# Editing a minibinder against a MafI family immunity protein

A lone arginine stood out among the glutamates, histidines and hydrophobic side chains of our binding site. It sat in a loop of the target, a MafI family immunity protein from Bacillales.

Here is the target: MYPNQSQNIIRIVKETSGMPKKDMDIIFELLDHNEWGVALEHLCSTIIEERIIIQRDVFEAIKKIGELMEMDPNIWSQLIHLIQ

And here is the starting minibinder, 73 residues long: MPRRILFLFKLSPEELRLYRRSLEERIEAHLRFVRLKASGRASRGEVRRAGERAERARAYYNFVRAFLAELHQ

A model of the two together, with the target as the first chain:
């Protein structure tokens, strides 16, 4: 069982400017059901689809969560191209 | 044997739409499954069928990712 990641993912969503409301709502509902991995995957795919520019600390926070949860690195690795 | 990497930035608008639709279908099926479990009102059969549907949606999503990654190798 992994440590609860909901607050970390919520913080990332709030620090990600330009996130569509629909996708924020989806992520928050997933977090309400403790589906942190699916929430992070949706977060990453949304950042890429919307071409949202992120700060390095946001990228590192996403990477840290993904590594902790032993997720496929390809979920977040491409975000490096969106770092300011 | 190297794994295929899906570069979302290389996808055409049509391919990106396919990827996003498969992800959204995976998420919708998953949320339906967890909502049914949490409600306490669904039969065990309904919960099981929703879980099986979520697994198929996940498998389709993984297939779409692999397919698109291979197209862009």
């Amino acid at each position: 069982m992994y440590p609860n990641q909901s607050q970390n993912i919520i913080r990332i969503v709030k620090e990600t400017s330009g996130m569509p409301k629909k996708d924020m709502d989806i992520i928050f509902e997933l977090l309400d059901h403790n589906e942190w991995g699916v929430a992070l995957e949706h977060l990453c795919s949304t950042i890429i689809e919307e071409r949202i520019i992120i700060q390095r600390d946001v990228f590192e926070a996403i990477k840290k969560i993904g590594e902790l949860m032993e997720m496929d690195p390809n979920i977040w690795s491409q975000l490096i191209h969106l770092i300011q | 044997m190297p794994r295929r990497i899906l570069f979302l930035f290389k996808l055409s608008p049509e391919e990106l739409r396919l990827y996003r639709r498969s992800l959204e279908e995976r998420i919708e099926a998953h949320l339906r499954f967890v909502r049914l479990k949490a409600s306490g009102r669904a039969s065990r059969g309904e919960v099981r069928r929703a879980g099986e549907r979520a697994e198929r949606a996940r498998a389709y999503y993984n297939f779409v990712r692999a397919f698109l990654a291979e197209l862009h190798q």

All structures here were modeled, so take every effect on binding as a prediction rather than a measurement.

The binder's N-terminal loop lay against target I48, R51 and the stretch around Q78. Its first helix crossed an acidic surface, pairing arginines with target D23, E29, E41 and E49, and its second helix reached target E41. Each design was made from the best one so far, which we'll call the parent.

## Y61W

Y61W, in the binder's second helix, was predicted to be tolerated. The tyrosine had hydrogen-bonded to target E41, whereas tryptophan only grazed it. That bond apparently mattered little, at least with another aromatic ring in place. The starting design remained the parent.

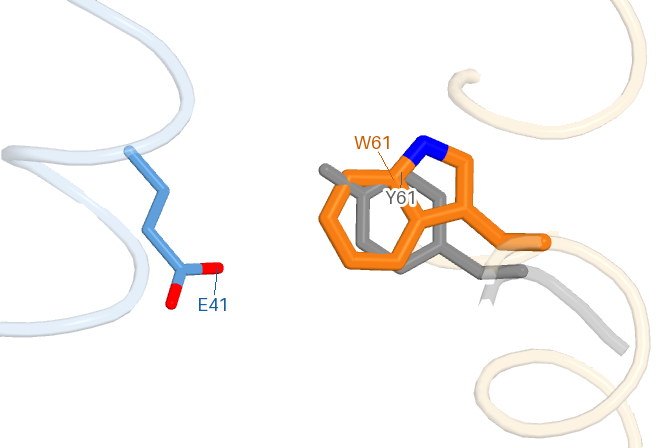
Y61W beside target E41, with the old side chain gray, the new one orange and target residues blue. Each close-up shows one of several predicted models, with close polar atoms joined by dashes; the text counts only contacts that most of the models share.

## L6A and R35H

Together, L6A and R35H made no appreciable difference to predicted binding. In the loop, binder positions 6 and 8 lost their backbone hydrogen bonds to target Q78. In the first helix, histidine replaced a salt bridge to target E29 with a hydrogen bond, perhaps an adequate substitute. Neither edit was kept.

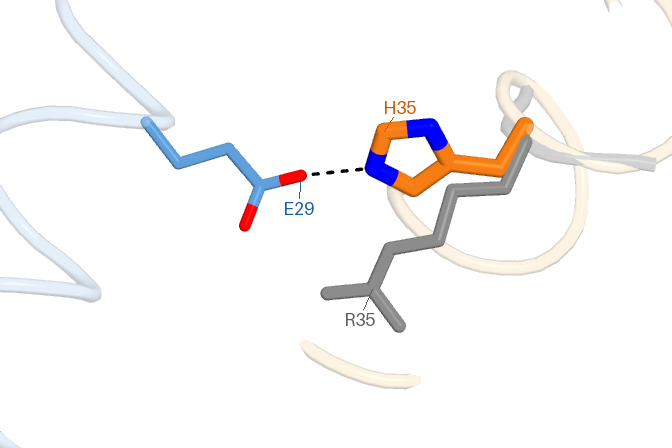
R35H near target E29, with the old binder laid onto the new pose.

## V34L and R65M

The pair V34L and R65M was predicted to be advantageous. On the first helix, valine had rested against target H33, and the longer leucine reached E35 as well. On the second, arginine had skimmed target E41, D72 and N74, while methionine found no lasting partner. The extra packing is a plausible explanation, but we can't divide the credit. Both edits went into the new parent.

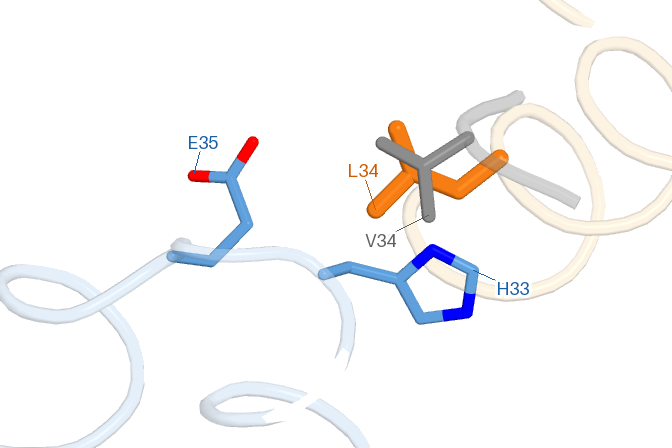
V34L with target H33 and E35.

## F9R and R35K

Combining F9R with R35K was predicted to be severely damaging. The loop phenylalanine had nestled among target I48, R51, Q78, H81 and L82. Arginine managed only contact with H81 and a backbone hydrogen bond to Q78, while the lysine preserved the salt bridge to target E29. Lost packing and a positive charge near target R51 may have hurt, though either edit could have contributed. The parent stood.

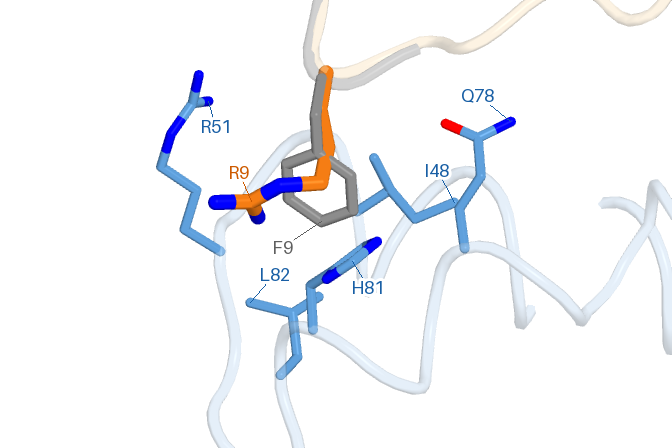
F9R among target I48, R51, Q78, H81 and L82.

## L8Q and R20H

For L8Q with R20H, the predicted effect was damaging. Glutamine gave up the loop leucine's hold on target I48 and Q78. In the first helix, histidine still hydrogen-bonded to target S45 but lacked the arginine's salt bridges to D23 and E49. The whole pose shifted, possibly because two anchors loosened at once, and both edits were dropped.

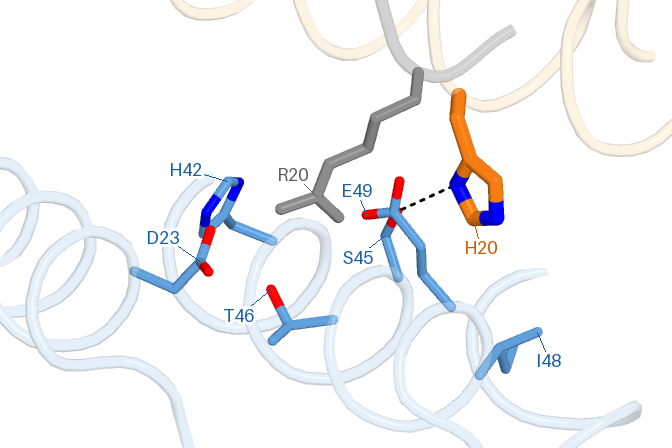
R20H with target D23, H42, S45, T46, I48 and E49.

## F9Y and R20L

F9Y plus R20L was predicted to be highly damaging. No reliable pose emerged, so we have no new contacts to interpret. Chemically, tyrosine added a hydroxyl to a well-packed loop ring, and leucine could not reproduce the arginine's polar bonds to target D23, S45, T46 and E49. Either might have mattered, and neither was retained.

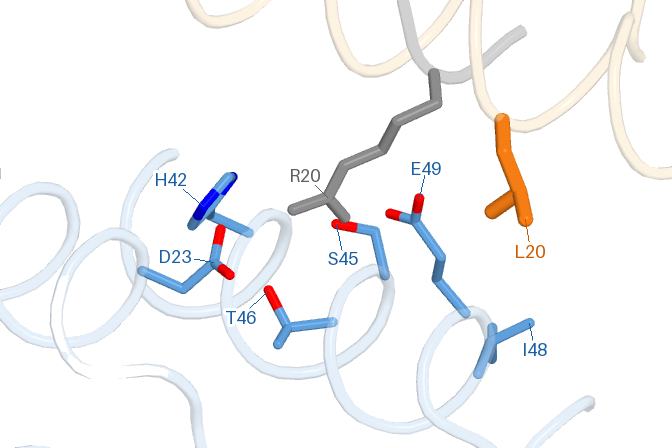
R20L and the target residues around D23, S45, T46 and E49.

## I27F

On its own, I27F was predicted to be very damaging. This first-helix isoleucine had leaned on target H42, and phenylalanine touched V38 and E41 too. Elsewhere, however, binder F9 lost contact with target Q78, binder L16 with target E49, and binder R20 lost its bond to target S45. The ring was probably too bulky to let the helix settle, so isoleucine stayed.

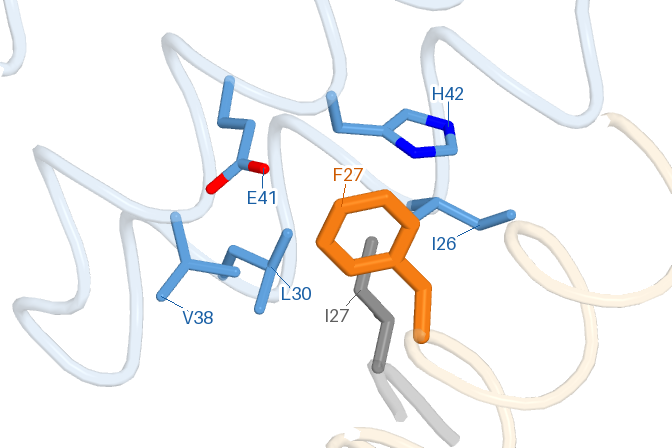
I27F among target I26, L30, V38, E41 and H42.

## H30I

H30I came out as tolerated in the prediction. The first-helix histidine had lain against target E35 and hydrogen-bonded to it, whereas isoleucine merely brushed target L30 and V38. Binder R20 also lost two hydrogen bonds. The contacts don't explain why this cost so little, and the parent was unchanged.

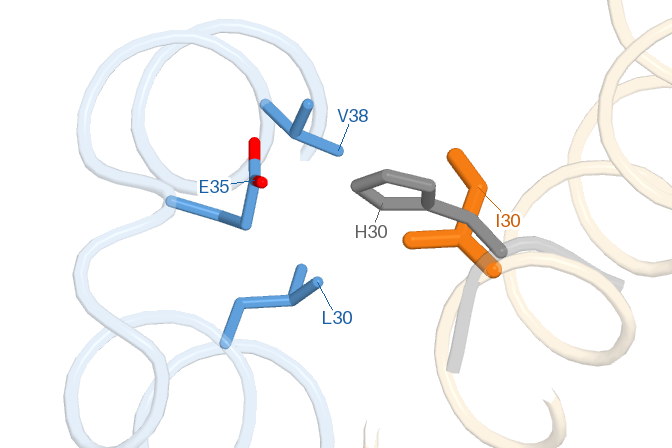
H30I beside target L30, E35 and V38.

## R20G

Removing a side chain with R20G was predicted to be damaging. The salt bridges to target D23 and E49 and the hydrogen bonds to S45 and T46 gave way to a faint touch on E49. Glycine also tends to destabilize helices. Taken with the histidine and leucine designs, this suggested that the acidic patch favored a long, positive side chain. Arginine remained.

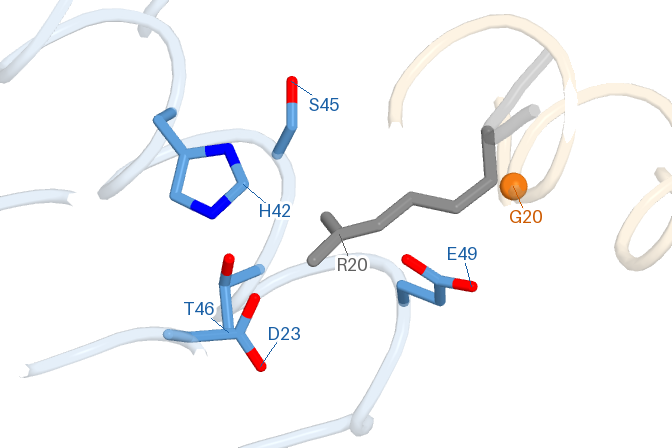
R20G facing target D23, H42, S45, T46 and E49.

## F9K

Back in the loop, F9K had a damaging predicted effect. Of the phenylalanine's partners, lysine held only target H81, much as arginine had. Both replacements sacrificed packing and brought positive charge toward target R51, which could account for their similar behavior. The edit was set aside.

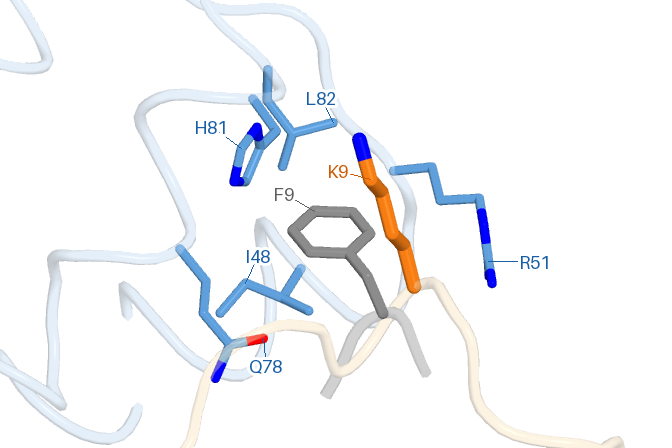
F9K with target I48, R51, Q78, H81 and L82.

## L31F

L31F, in the first helix, was predicted to be damaging. Phenylalanine retained the leucine's contacts with target E29 and L30 and added H33. Yet binder L34 came away from target E35, and binder F9 from target R51. As at position 27, a larger ring seemed to gain local contact at the expense of the wider fit. The parent kept its leucine.

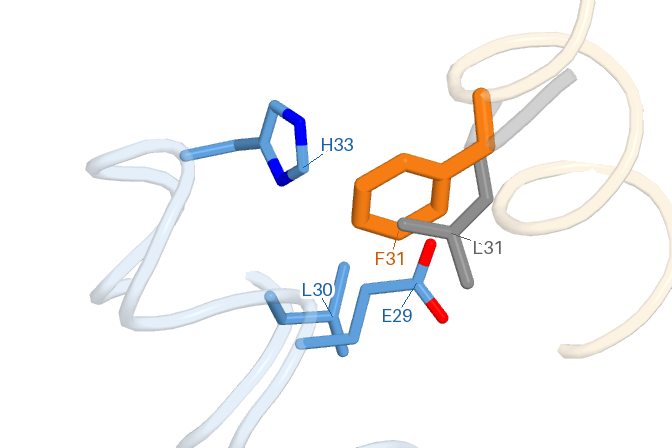
L31F against target E29, L30 and H33.

## L8V and R35K

The prediction for L8V with R35K was a damaging one. Valine kept the loop's contact with target I48 and its backbone bond to Q78, but no longer packed against Q78. Lysine still paired with target E29. Both side chains were shorter, so reach may have mattered, although these small contact changes don't settle it. Neither edit went forward.

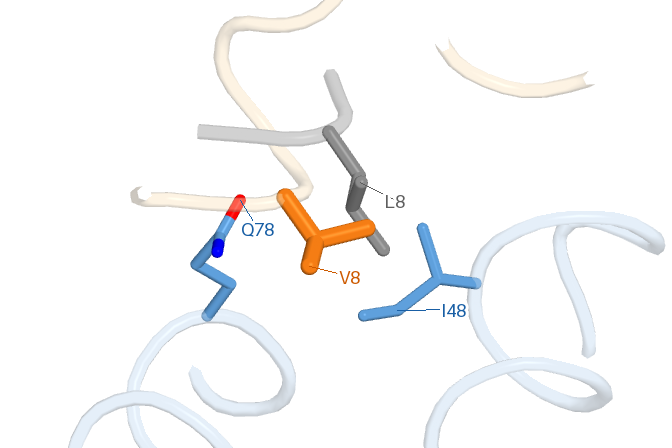
L8V beside target I48 and Q78.

## L23R

L23R was predicted to be strongly advantageous. From the first helix, leucine had scarcely reached target H42 and S45. Arginine formed a salt bridge with target E49, lay along S45, and hydrogen-bonded to S45, T46 and the backbone of H42.

Notice how the chemistry matched. This patch offered a carboxylate, two hydroxyls and a backbone carbonyl, and arginine can donate hydrogen bonds in several directions at once. That network likely outweighed the few contacts lost elsewhere. This design became the parent.

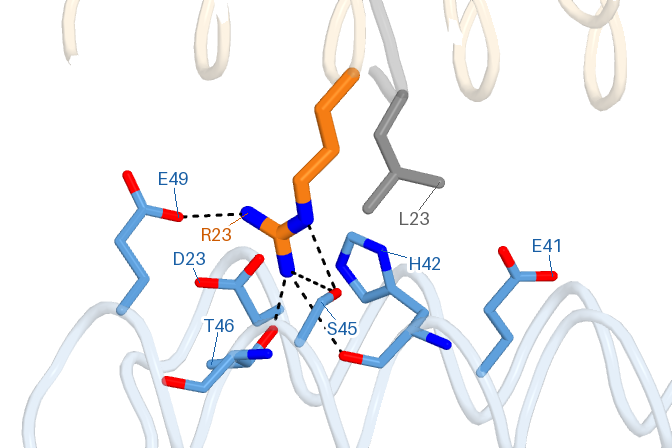
L23R among target D23, E41, H42, S45, T46 and E49.

## R23N

At the same position, R23N was predicted to be damaging. Asparagine is polar, but short and neutral, and the arginine's network dwindled to glancing contacts with target H42, S45 and E49. Polarity alone was apparently insufficient without length and charge, so the arginine was retained.

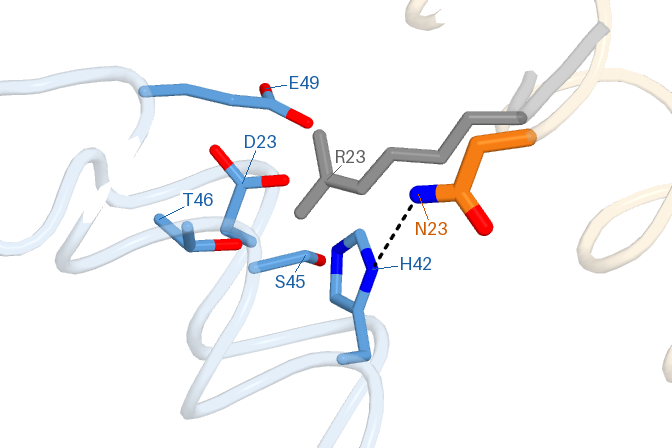
R23N with target D23, H42, S45, T46 and E49.

## R35K

Made alone, R35K was damaging to predicted binding. Arginine and lysine both formed a salt bridge with target E29, so the contacts offer no explanation. Arginine's broader hydrogen-bonding group may have fitted better. Lysine could therefore have contributed to both earlier paired results, and it was again left out.

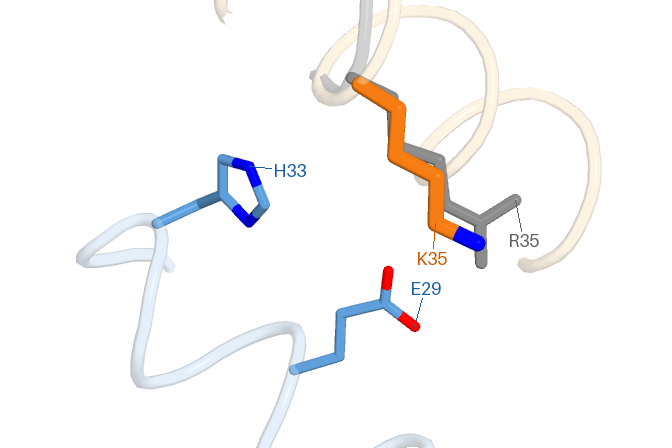
R35K near target E29 and H33.

## F9Y and L34Y

Two tyrosines, F9Y and L34Y, were predicted to be severely damaging. In the loop, packing against target I48, R51 and L82 gave way to marginal contact with Q78 and H81. On the helix, Y34 kept the leucine's partners and gained a hydrogen bond to target E35, while binder H30 lost its own. Both designs containing F9Y fared very poorly, but neither isolated it. The parent carried on.

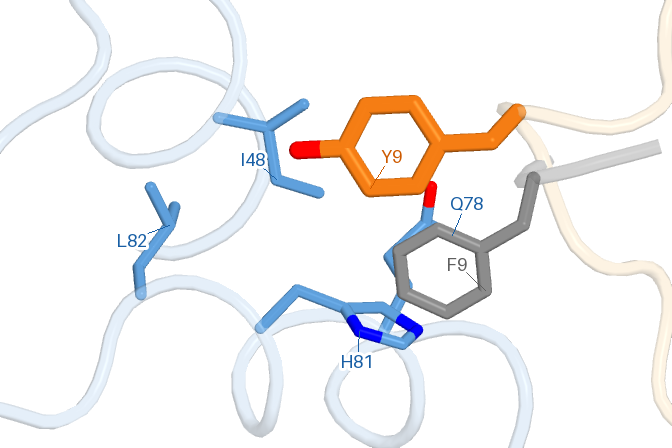
F9Y with target I48, Q78, H81 and L82, the old binder superimposed on the new pose.

## Y61A

Trimming the second helix with Y61A was predicted to be damaging. In this parent the tyrosine hardly met target E41, and alanine made no stable contact. However, binder R23 lost its hydrogen bonds to target H42 and T46. Since tryptophan had been tolerated earlier, a large ring here may have supported the binder's own structure. Tyrosine stayed.

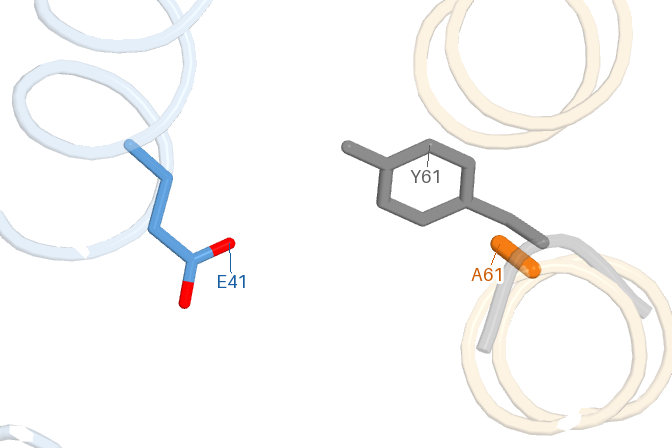
Y61A beside target E41.

## F7T

With F7T, the prediction was that the edit would be tolerated. The loop phenylalanine had rested on target Q78, which threonine only skimmed. Other contacts held, suggesting that this ring contributed little. With no clear gain, the edit was not adopted.

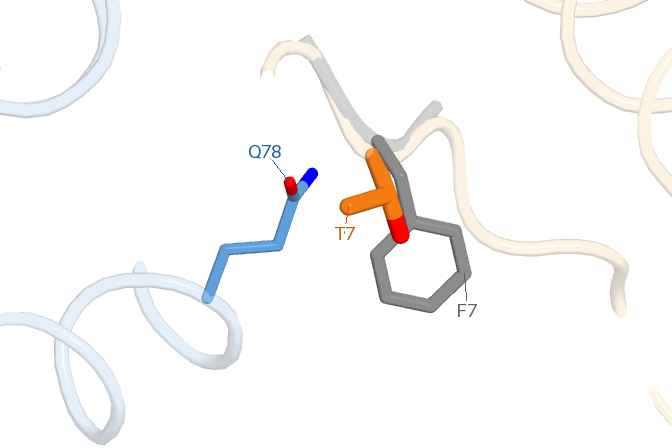
F7T next to target Q78.

## F9D

F9D was predicted to be advantageous. Aspartate exchanged the ring's packing against target I48, R51 and L82 for a salt bridge with R51, the arginine we began with. The loop's contacts rearranged too: binder L6 met target H81, and binder F7 took over a backbone hydrogen bond to target Q78. Given how lysine and arginine had fared here, complementary charge is a reasonable explanation. The edit was kept.

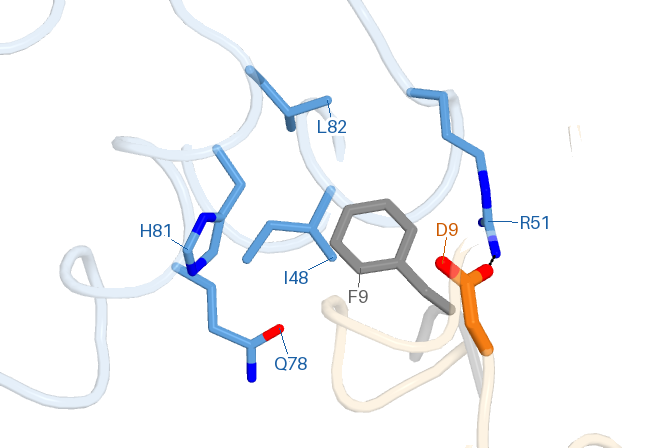
F9D among target I48, R51, Q78, H81 and L82.

## F9D, L23R, V34L and R65M together

The best design overall carried these four edits. Its predicted binding was far better than that of the start, and its interface was modeled with confidence.

Here is its sequence: MPRRILFLDKLSPEELRLYRRSREERIEAHLRFLRLKASGRASRGEVRRAGERAERARAYYNFVMAFLAELHQ

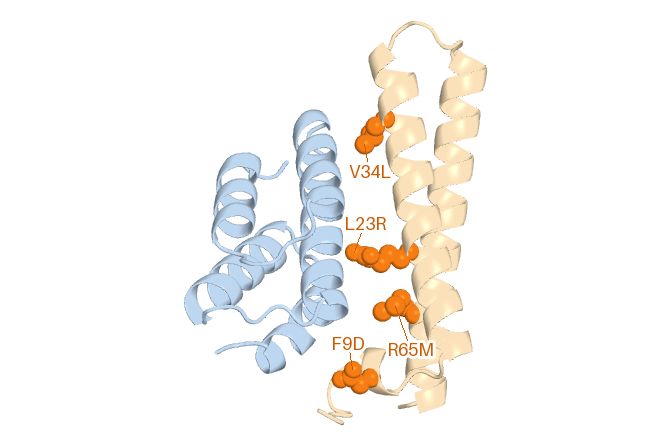
The whole final complex, with the target pale blue, the binder pale orange and side chains that differ from the start as orange spheres.

So what did this target want? Above all, the predictions favored arginines along the binder's first helix. Positions 20 and 23 engaged target E49, with 23 also bonding to target S45 and T46. Position 35 paired with target E29 and preferred arginine to lysine. Binder R26 and R58 paired with target E41, though neither was varied.

Between those charges, the predictions favored aliphatic packing: isoleucine at binder position 27, leucine at 31 and, with less certainty, leucine at 34. In the loop, they favored aspartate at 9 opposite target R51, with phenylalanine next best, and probably leucine at 8 against target I48. An aromatic ring seemed useful at binder position 61, while 7 and 30 each accepted a substitution.

The changes to avoid, by these predictions, were phenylalanine at 27 or 31, short or neutral side chains at 20 and 23, and a positive charge, or possibly tyrosine, at 9.